User: The target is an archaeal dITP/XTP pyrophosphatase: MSHANYGKSLIFVTGNPGKAWEVALLLRPFGIGIIPKKLDLIEIQSDNLEEIVRHKAQQAAKILKQPLVVEDSGLFIRALKGFPGPFSSYVLRTIGCSGILKLMEGVHDRAAEFRAVVAFIDPQLHDPVLFHGCVSGQIALQEGARIAGFGFDPIFIPEGFTKPFSEMSTEEKNRVSHRARAFTAFAQWFLQRRTT

The starting antibody Fv, with its heavy chain (HC) and light chain (LC) each numbered sequentially, is: VH: QVQLQQSGPELVKPGASVKISCKASGYTFTDSFISWVKQRPGEGPEWIGRIYPKLDIISSTGKFKDKATLTADKSSNTAYIHLSSLTSEDSAVYFCARESFTAAADYWGQGTTLTVSS VL: DIQMTQSPASLSASVGEAVTITCRLSENVIDFLAWYQQKQGKSPQLLVYRASKLAEGVPSRFSGSGSGTQFSLKINSLQPEDFGTYYCQHDLSVPATFGGGTKLEIK

Predicted starting complex, target first:
Amino acid sequence: MSHANYGKSLIFVTGNPGKAWEVALLLRPFGIGIIPKKLDLIEIQSDNLEEIVRHKAQQAAKILKQPLVVEDSGLFIRALKGFPGPFSSYVLRTIGCSGILKLMEGVHDRAAEFRAVVAFIDPQLHDPVLFHGCVSGQIALQEGARIAGFGFDPIFIPEGFTKPFSEMSTEEKNRVSHRARAFTAFAQWFLQRRTT
Amino acid sequence: QVQLQQSGPELVKPGASVKISCKASGYTFTDSFISWVKQRPGEGPEWIGRIYPKLDIISSTGKFKDKATLTADKSSNTAYIHLSSLTSEDSAVYFCARESFTAAADYWGQGTTLTVSS
Amino acid sequence: DIQMTQSPASLSASVGEAVTITCRLSENVIDFLAWYQQKQGKSPQLLVYRASKLAEGVPSRFSGSGSGTQFSLKINSLQPEDFGTYYCQHDLSVPATFGGGTKLEIK
């Protein structure tokens, strides 16, 4: 079934250029355009990505008063009991990929997953609508090349692959990533509500 | 080599319909978009829309919603634009172009001149 | 729709001079901006994509710059074949709008 997009662009509130780039490419085949907007939002501290993303969506909607999406994501390492999890941005800024690899020295259980939660909010709705995605994989033994990607991509090898996200093109990553799965669920829901 | 070959010029009366073709060769047809652009004499290009042949997903402007229908035939590597209820405002050159997901239109058809006259 | 303002609308210059054309947008398009050259009676030809990347076969005297809402195309040391009309286009959202154009003429 053909889906036409008649001149609409969806606001994506993010300060992360890597996320904006990935989402723009991901949504193009669905005919959904984005306009990235950076806002100075208070980001609550929580163990729960859903709680963080709901708060972010509600805060952004109060400022922009237009339909929008937000996303929050994290790397969850099993041997580290889910660390860094929702605090992935902070951990990246402080100890980085090399810090995570040091914590993982001598650890046999290298299982990890990336998780993402996308929230869509329309100012006419009471609550945001949430969409989830995850991808399982392993923490690499060393940092991969930084051909593409961002964040912890150099140390995460998705299940079924022999190279980390950072050695994949954006198109390759978007076929399997947590963010792609969450935004694909959003896109399918969004198009179904707007189909003519 | 990448090539987009468009159908020839059309001279039609108001109220008629026309279908312009764009045959692609030299690349995998389903790996890219085909976009359509209208250009009236003395004016700049105007984007009509694009089709992703692999999934048959179409993006277009609302201005062309009731005017233009985009289709693709994967078996012949051909994209089409169907223009209906033609008026003199539809007289223009129509271009097809290949677009990648990450770049702009890097290969263009030669253009098809449509003349609508009474 | 993203509003695009291309300037100047026309420009006269001599062979060997440098020129700069600008494109301003009402919304942030990251680097999803392209520049095209169009000769009278011909299809547009891609010069620059993703704001600053030269298309294959484009001479190095062309360069693109900018991000977000303001972009420029510079042509160093104009050649006779550079005269024509130049267009910017964004492709972040629908519709993928073109700028109004800049006609570059020989002085």

Reply: None of these binders has been made or tested, so all structures and binding effects are predictions.

User: Would ordering LC S93A give me a better binder than I have now?

Reply: Yes, it is predicted to be much better, and it becomes the working design. LC S93 hydrogen-bonds to target S9 and rests against G33, whereas alanine only grazes that area. Elsewhere, HC S59 gains a hydrogen bond to the backbone of target G31. The smaller side chain may let the antibody settle differently, though the local contacts don't explain so large a gain.

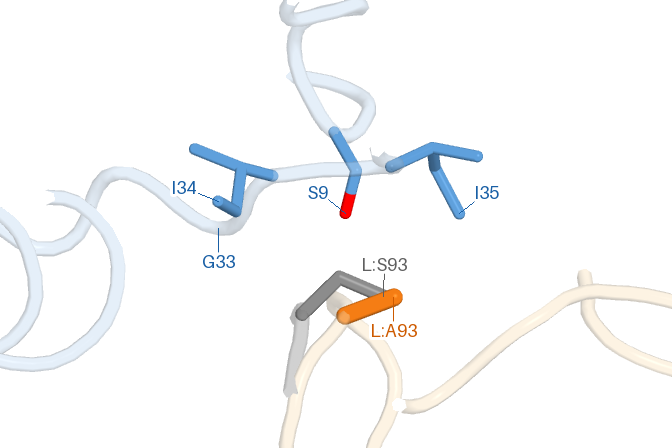
LC S93A near target S9, G33, I34 and I35, with the old side chain gray, the new one orange and target residues blue. The close-ups each come from a single predicted structure, whose polar contacts are dashed; the discussion ignores those that don't recur across predictions.

User: Is LC D31M harmful or helpful to the complex?

Reply: Harmful, by the prediction, so LC D31 stays. Aspartate hardly meets target W21, while methionine lies against it, and LC F32 also reaches target R28. The added contact doesn't account for the loss; this position may simply suit a short, polar side chain.

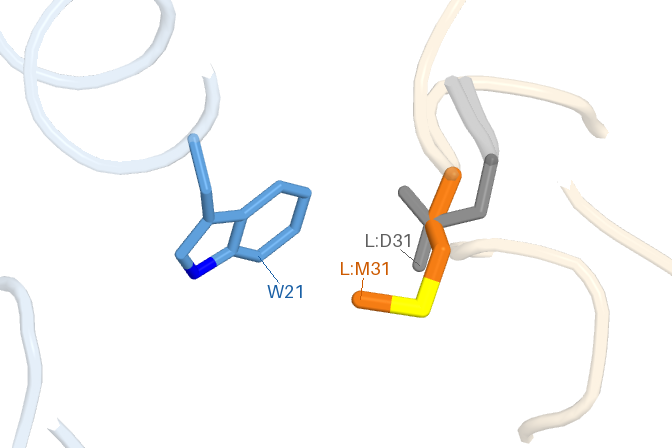
LC D31M beside target W21.

User: Say whether LC F32W raises binding.

Reply: It does in the model, and it joins the working design. Phenylalanine sits against target W21, A24 and L25. Tryptophan keeps those and extends to R28, so its broader ring probably covers more of this largely nonpolar helix face.

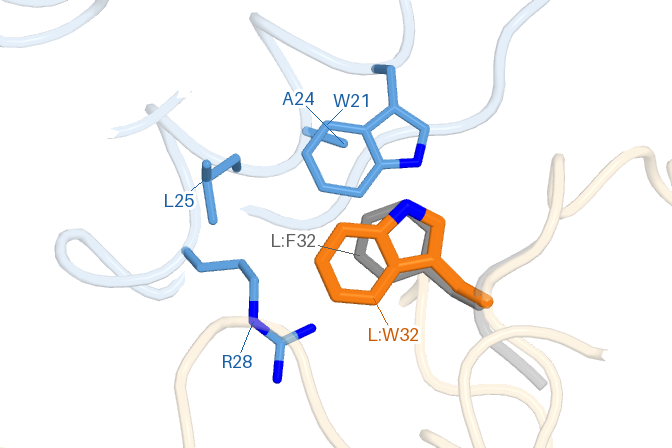
LC F32W with target W21, A24, L25 and R28.

User: Would HC D56N + LC I30L + LC V94I give me a better binder?

Reply: Yes, a better one is expected, and all three carry forward. HC N56 replaces aspartate's hydrogen bond to target S2 with packing there and a backbone hydrogen bond to H3. LC L30 touches target A20, W21 and P36, as isoleucine does. LC I94 keeps the backbone hydrogen bond to target S9 and adds contact with G33, while LC N28 now meets target P36. No single edit can be given the credit.

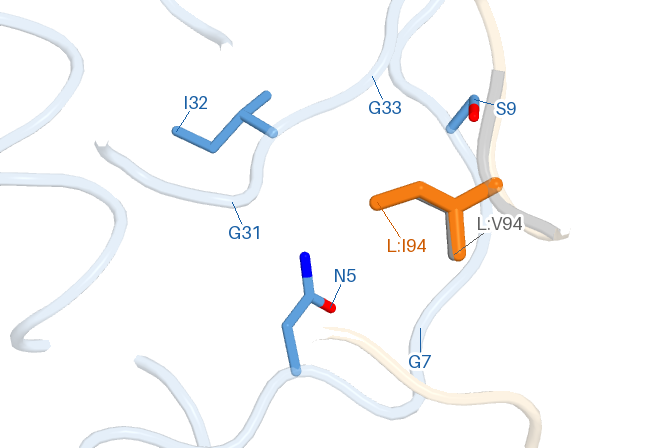
LC V94I among target N5, G7, S9, G31, I32 and G33.

User: Does LC W32F + LC L92V + LC I94F help or harm the complex?

Reply: It is predicted to do a lot of harm, so the working design stands. LC F32 loses target W21 and R28. LC V92 keeps its backbone hydrogen bond to target I34 but no longer packs against I34 or P36. LC F94 trades target G33 for N5, G31 and I32. HC T102 also leaves target L25, and LC N28 leaves P36. Thinner packing on the helix and strand is a plausible cause, though the edits can't be separated.

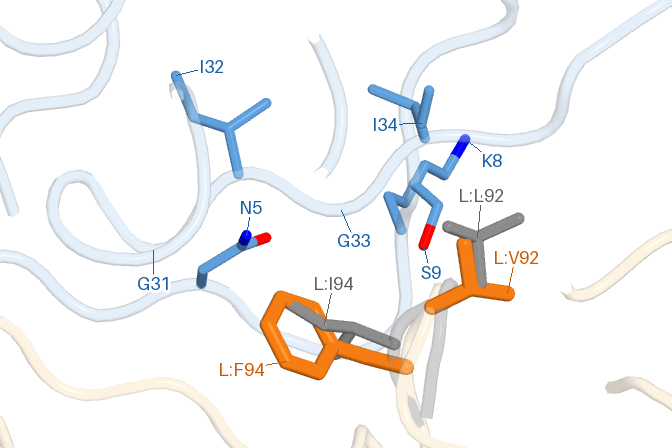
LC I94F and LC L92V with target N5, K8, S9, G31, I32, G33 and I34.

User: Tell me whether HC I58T raises binding.

Reply: It doesn't; predicted binding is flat, and isoleucine stays. HC I58 pairs its backbone with target H3 and N5 and touches A4. Threonine loses all that and merely brushes target K8, while HC S60 and HC K65 let go of target N5 and Y6. This suggests that pairing with the target's N-terminal strand contributes little.

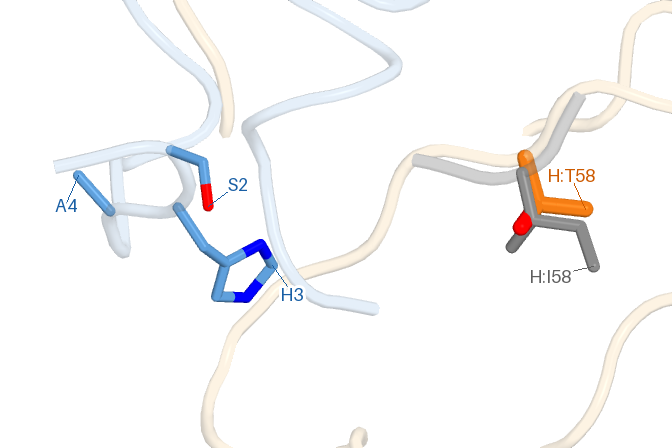
HC I58T near target S2, H3 and A4.

User: Would I get a better binder by ordering HC Y52Q + HC I57F + LC W32Y?

Reply: No, a much worse one is predicted, and none of these is kept. HC Q52 largely gives up tyrosine's contact with target P29. HC F57 retains target F30 and adds H3 and L191. LC Y32 holds only target A24, losing W21, L25 and R28, and LC R50 also leaves target W21. The lost aromatic packing may outweigh the additions, but the blame can't be placed on one edit.

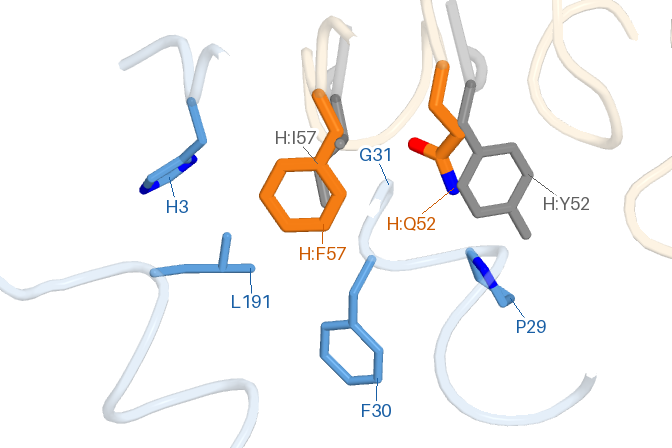
HC I57F and HC Y52Q with target H3, P29, F30, G31 and L191.

User: Is LC W32M helpful or harmful?

Reply: The model finds it harmful, so tryptophan stays. Methionine reaches target W21 and R28 but misses A24 and L25. A thin, flexible chain seems a poor substitute for a broad, flat ring on this helix.

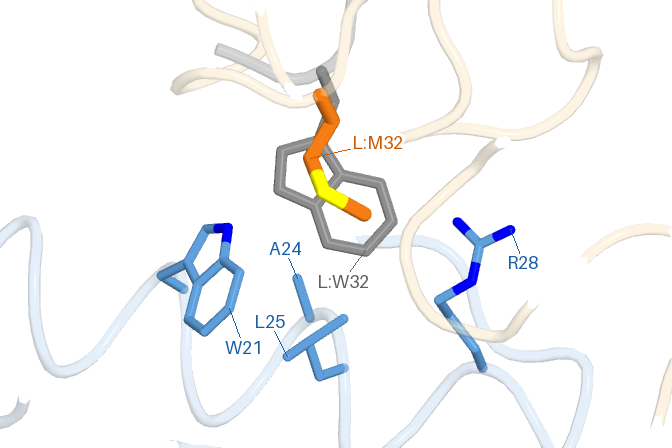
LC W32M against target W21, A24, L25 and R28.

User: Say whether HC N56L + HC F101L + LC L30F raises binding.

Reply: It doesn't; it lowers computed binding sharply and is dropped. HC L56 loses the backbone hydrogen bond to target H3. HC L101 keeps its backbone hydrogen bond to target R28 but loses the ring's packing on R28 and P29. LC F30 exchanges target W21 for P17, and LC D31 loses a hydrogen bond to target W21. Loosening both ends of the helix could explain the result, but no edit is isolated.

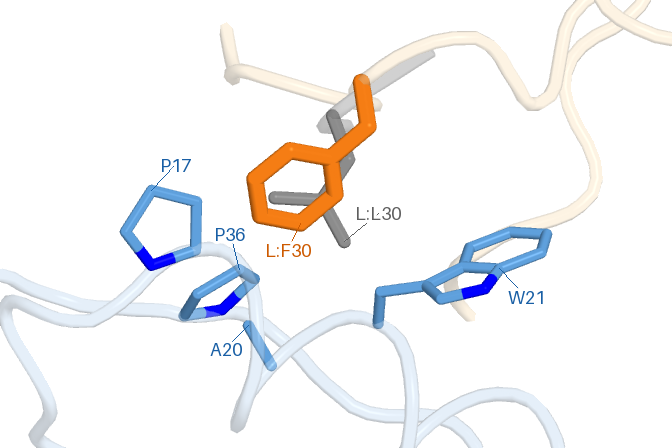
LC L30F with target P17, A20, W21 and P36.

User: Would ordering HC N56S improve on what I have?

Reply: No, an equivalent binder is expected, so asparagine remains. Serine preserves both the contact with target S2 and the backbone hydrogen bond to H3, although LC N28 slips off target P36. Either small, neutral polar residue appears to serve.

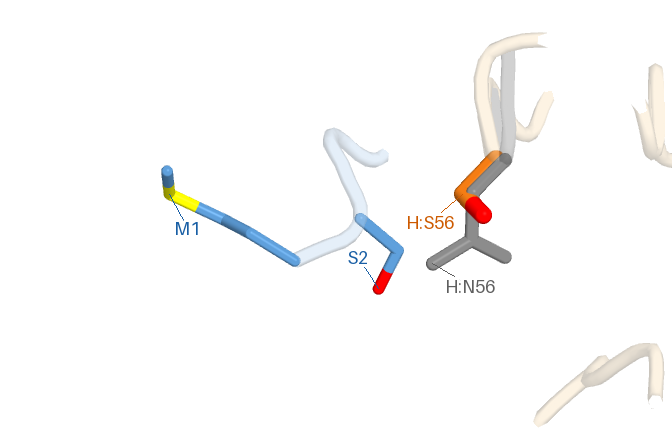
HC N56S beside target M1 and S2.

User: Is LC W32F + LC A55Q + LC I94F harmful or helpful?

Reply: Harmful in the prediction, and the working design is unchanged. LC F32 touches the same target residues as tryptophan this time, and LC position 55 makes no lasting contact with either side chain. LC F94 adds target N5, G31 and I32, while HC N56 stops packing on target S2 and LC N28 on P36. The smaller ring at LC 32 is a likely contributor, given the earlier direct comparison. The loss is milder than with LC L92V in place of LC A55Q, which hints that valine carries its own cost.

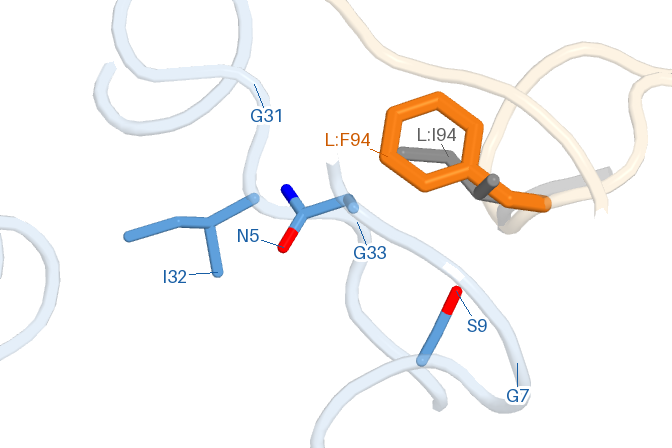
LC I94F among target N5, G7, S9, G31, I32 and G33.

User: Does HC F33H raise binding?

Reply: It doesn't; modelled binding is about level, and phenylalanine stays. Histidine keeps target R28 but loses P29. HC F101 also loses target P29 and its backbone hydrogen bond to R28. The contacts don't show why these losses cost so little.

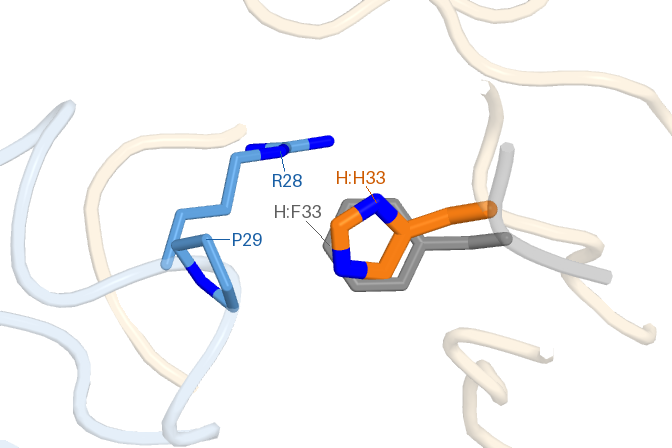
HC F33H with target R28 and P29.

User: Would LC L92I be a better binder to order?

Reply: No, it is predicted to be equivalent, so leucine is retained. Isoleucine preserves the backbone hydrogen bond to target I34 and the packing on I34 and P36, and adds A24. Meanwhile LC N28 leaves target P36 and LC I94 leaves target G33. Unlike valine, isoleucine seems long enough to fill leucine's space.

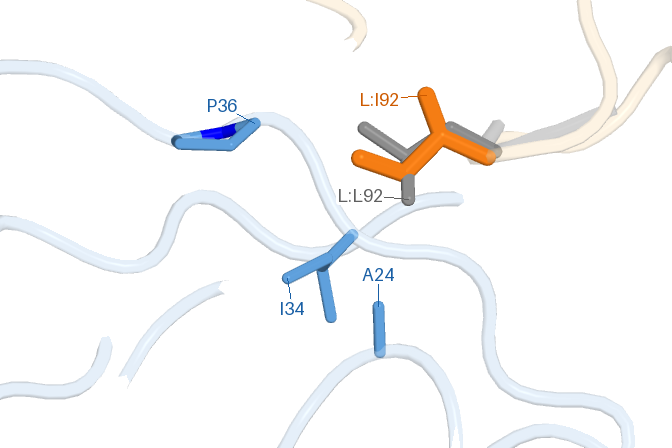
LC L92I with target A24, I34 and P36.

User: Does HC I58M harm or help the complex?

Reply: Neither; it is roughly neutral in the model and isn't adopted. Methionine keeps isoleucine's contacts with target H3, A4 and N5 and adds Y6. Nearby, HC L55, HC S59 and HC G62 gain contacts with target P29, G31 and Y6 respectively, while LC L30 loses target P36. More contact around this strand brings no clear benefit.

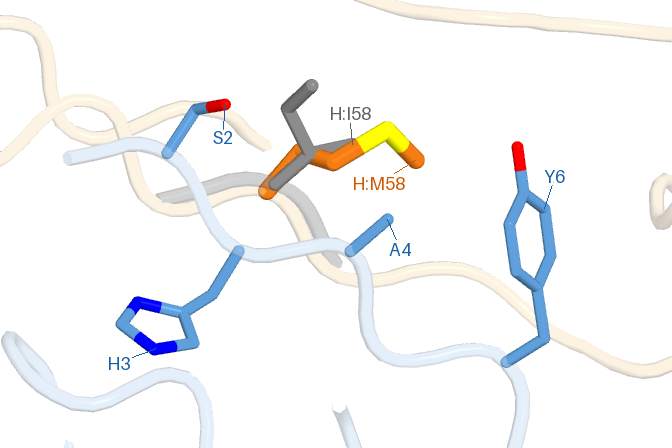
HC I58M near target S2, H3, A4 and Y6.

User: Say whether HC I58V raises binding.

Reply: It doesn't; predicted binding is flat, and HC I58 stays. Valine makes the same backbone hydrogen bonds to target H3 and N5 and the same contact with A4. With threonine and methionine also neutral, this position looks tolerant.

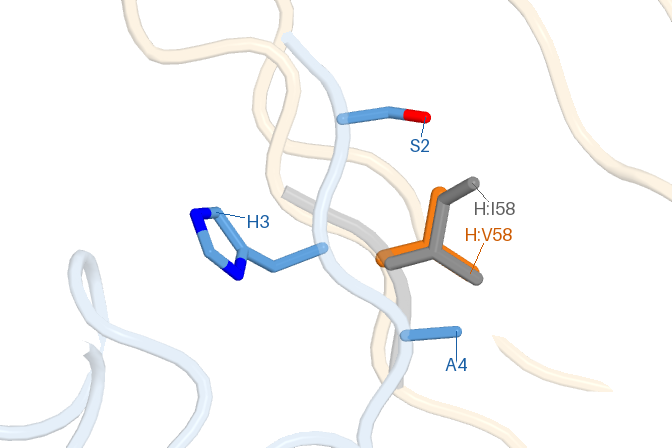
HC I58V near target S2, H3 and A4.

User: Which design is best overall?

Reply: The working design, HC D56N + LC I30L + LC F32W + LC S93A + LC V94I, is predicted to bind much better than the start.

Its sequences are: VH: QVQLQQSGPELVKPGASVKISCKASGYTFTDSFISWVKQRPGEGPEWIGRIYPKLNIISSTGKFKDKATLTADKSSNTAYIHLSSLTSEDSAVYFCARESFTAAADYWGQGTTLTVSS VL: DIQMTQSPASLSASVGEAVTITCRLSENVLDWLAWYQQKQGKSPQLLVYRASKLAEGVPSRFSGSGSGTQFSLKINSLQPEDFGTYYCQHDLAIPATFGGGTKLEIK

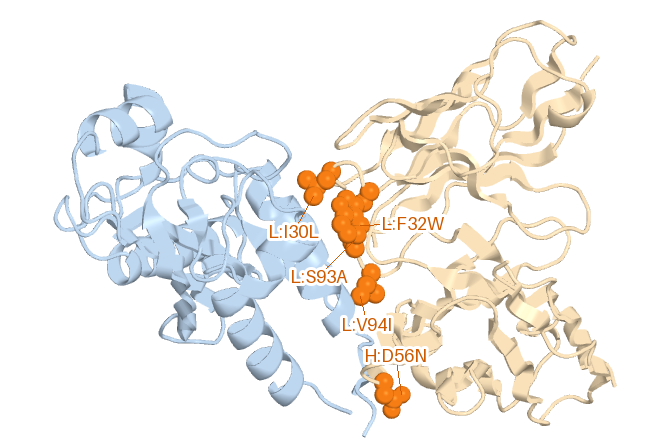
The whole final complex, with the target pale blue, the binder pale orange and side chains that differ from the start as orange spheres.

User: What does this target want from a binder?

Reply: The predictions favor broad coverage of the target helix from A20 to P29. The clearest preferences are tryptophan at LC 32, spanning target W21, A24, L25 and R28, and alanine over serine at LC 93. Target R28 forms salt bridges with HC E99 and LC D91 and meets the rings of HC F33 and HC F101, while HC Y52 covers target P29. The acids are never varied, and HC Y52 and HC F101 change only in combinations, so their importance is inferred.

Along the target strand from I34 to K37, the models favor leucine or isoleucine at LC 92, and the best design pairs LC E27 with target K37. Aliphatic LC L30 and LC I94 flank this region. At the target's N-terminus, HC 56 accepts asparagine or serine, and HC 58 accepts every residue tried.

The predictions argue against methionine at LC 31 and against smaller replacements for LC W32. Less certainly, since they appear only in combinations, they disfavor phenylalanine at LC 30 or LC 94, valine at LC 92, and removing the rings of HC Y52 or HC F101.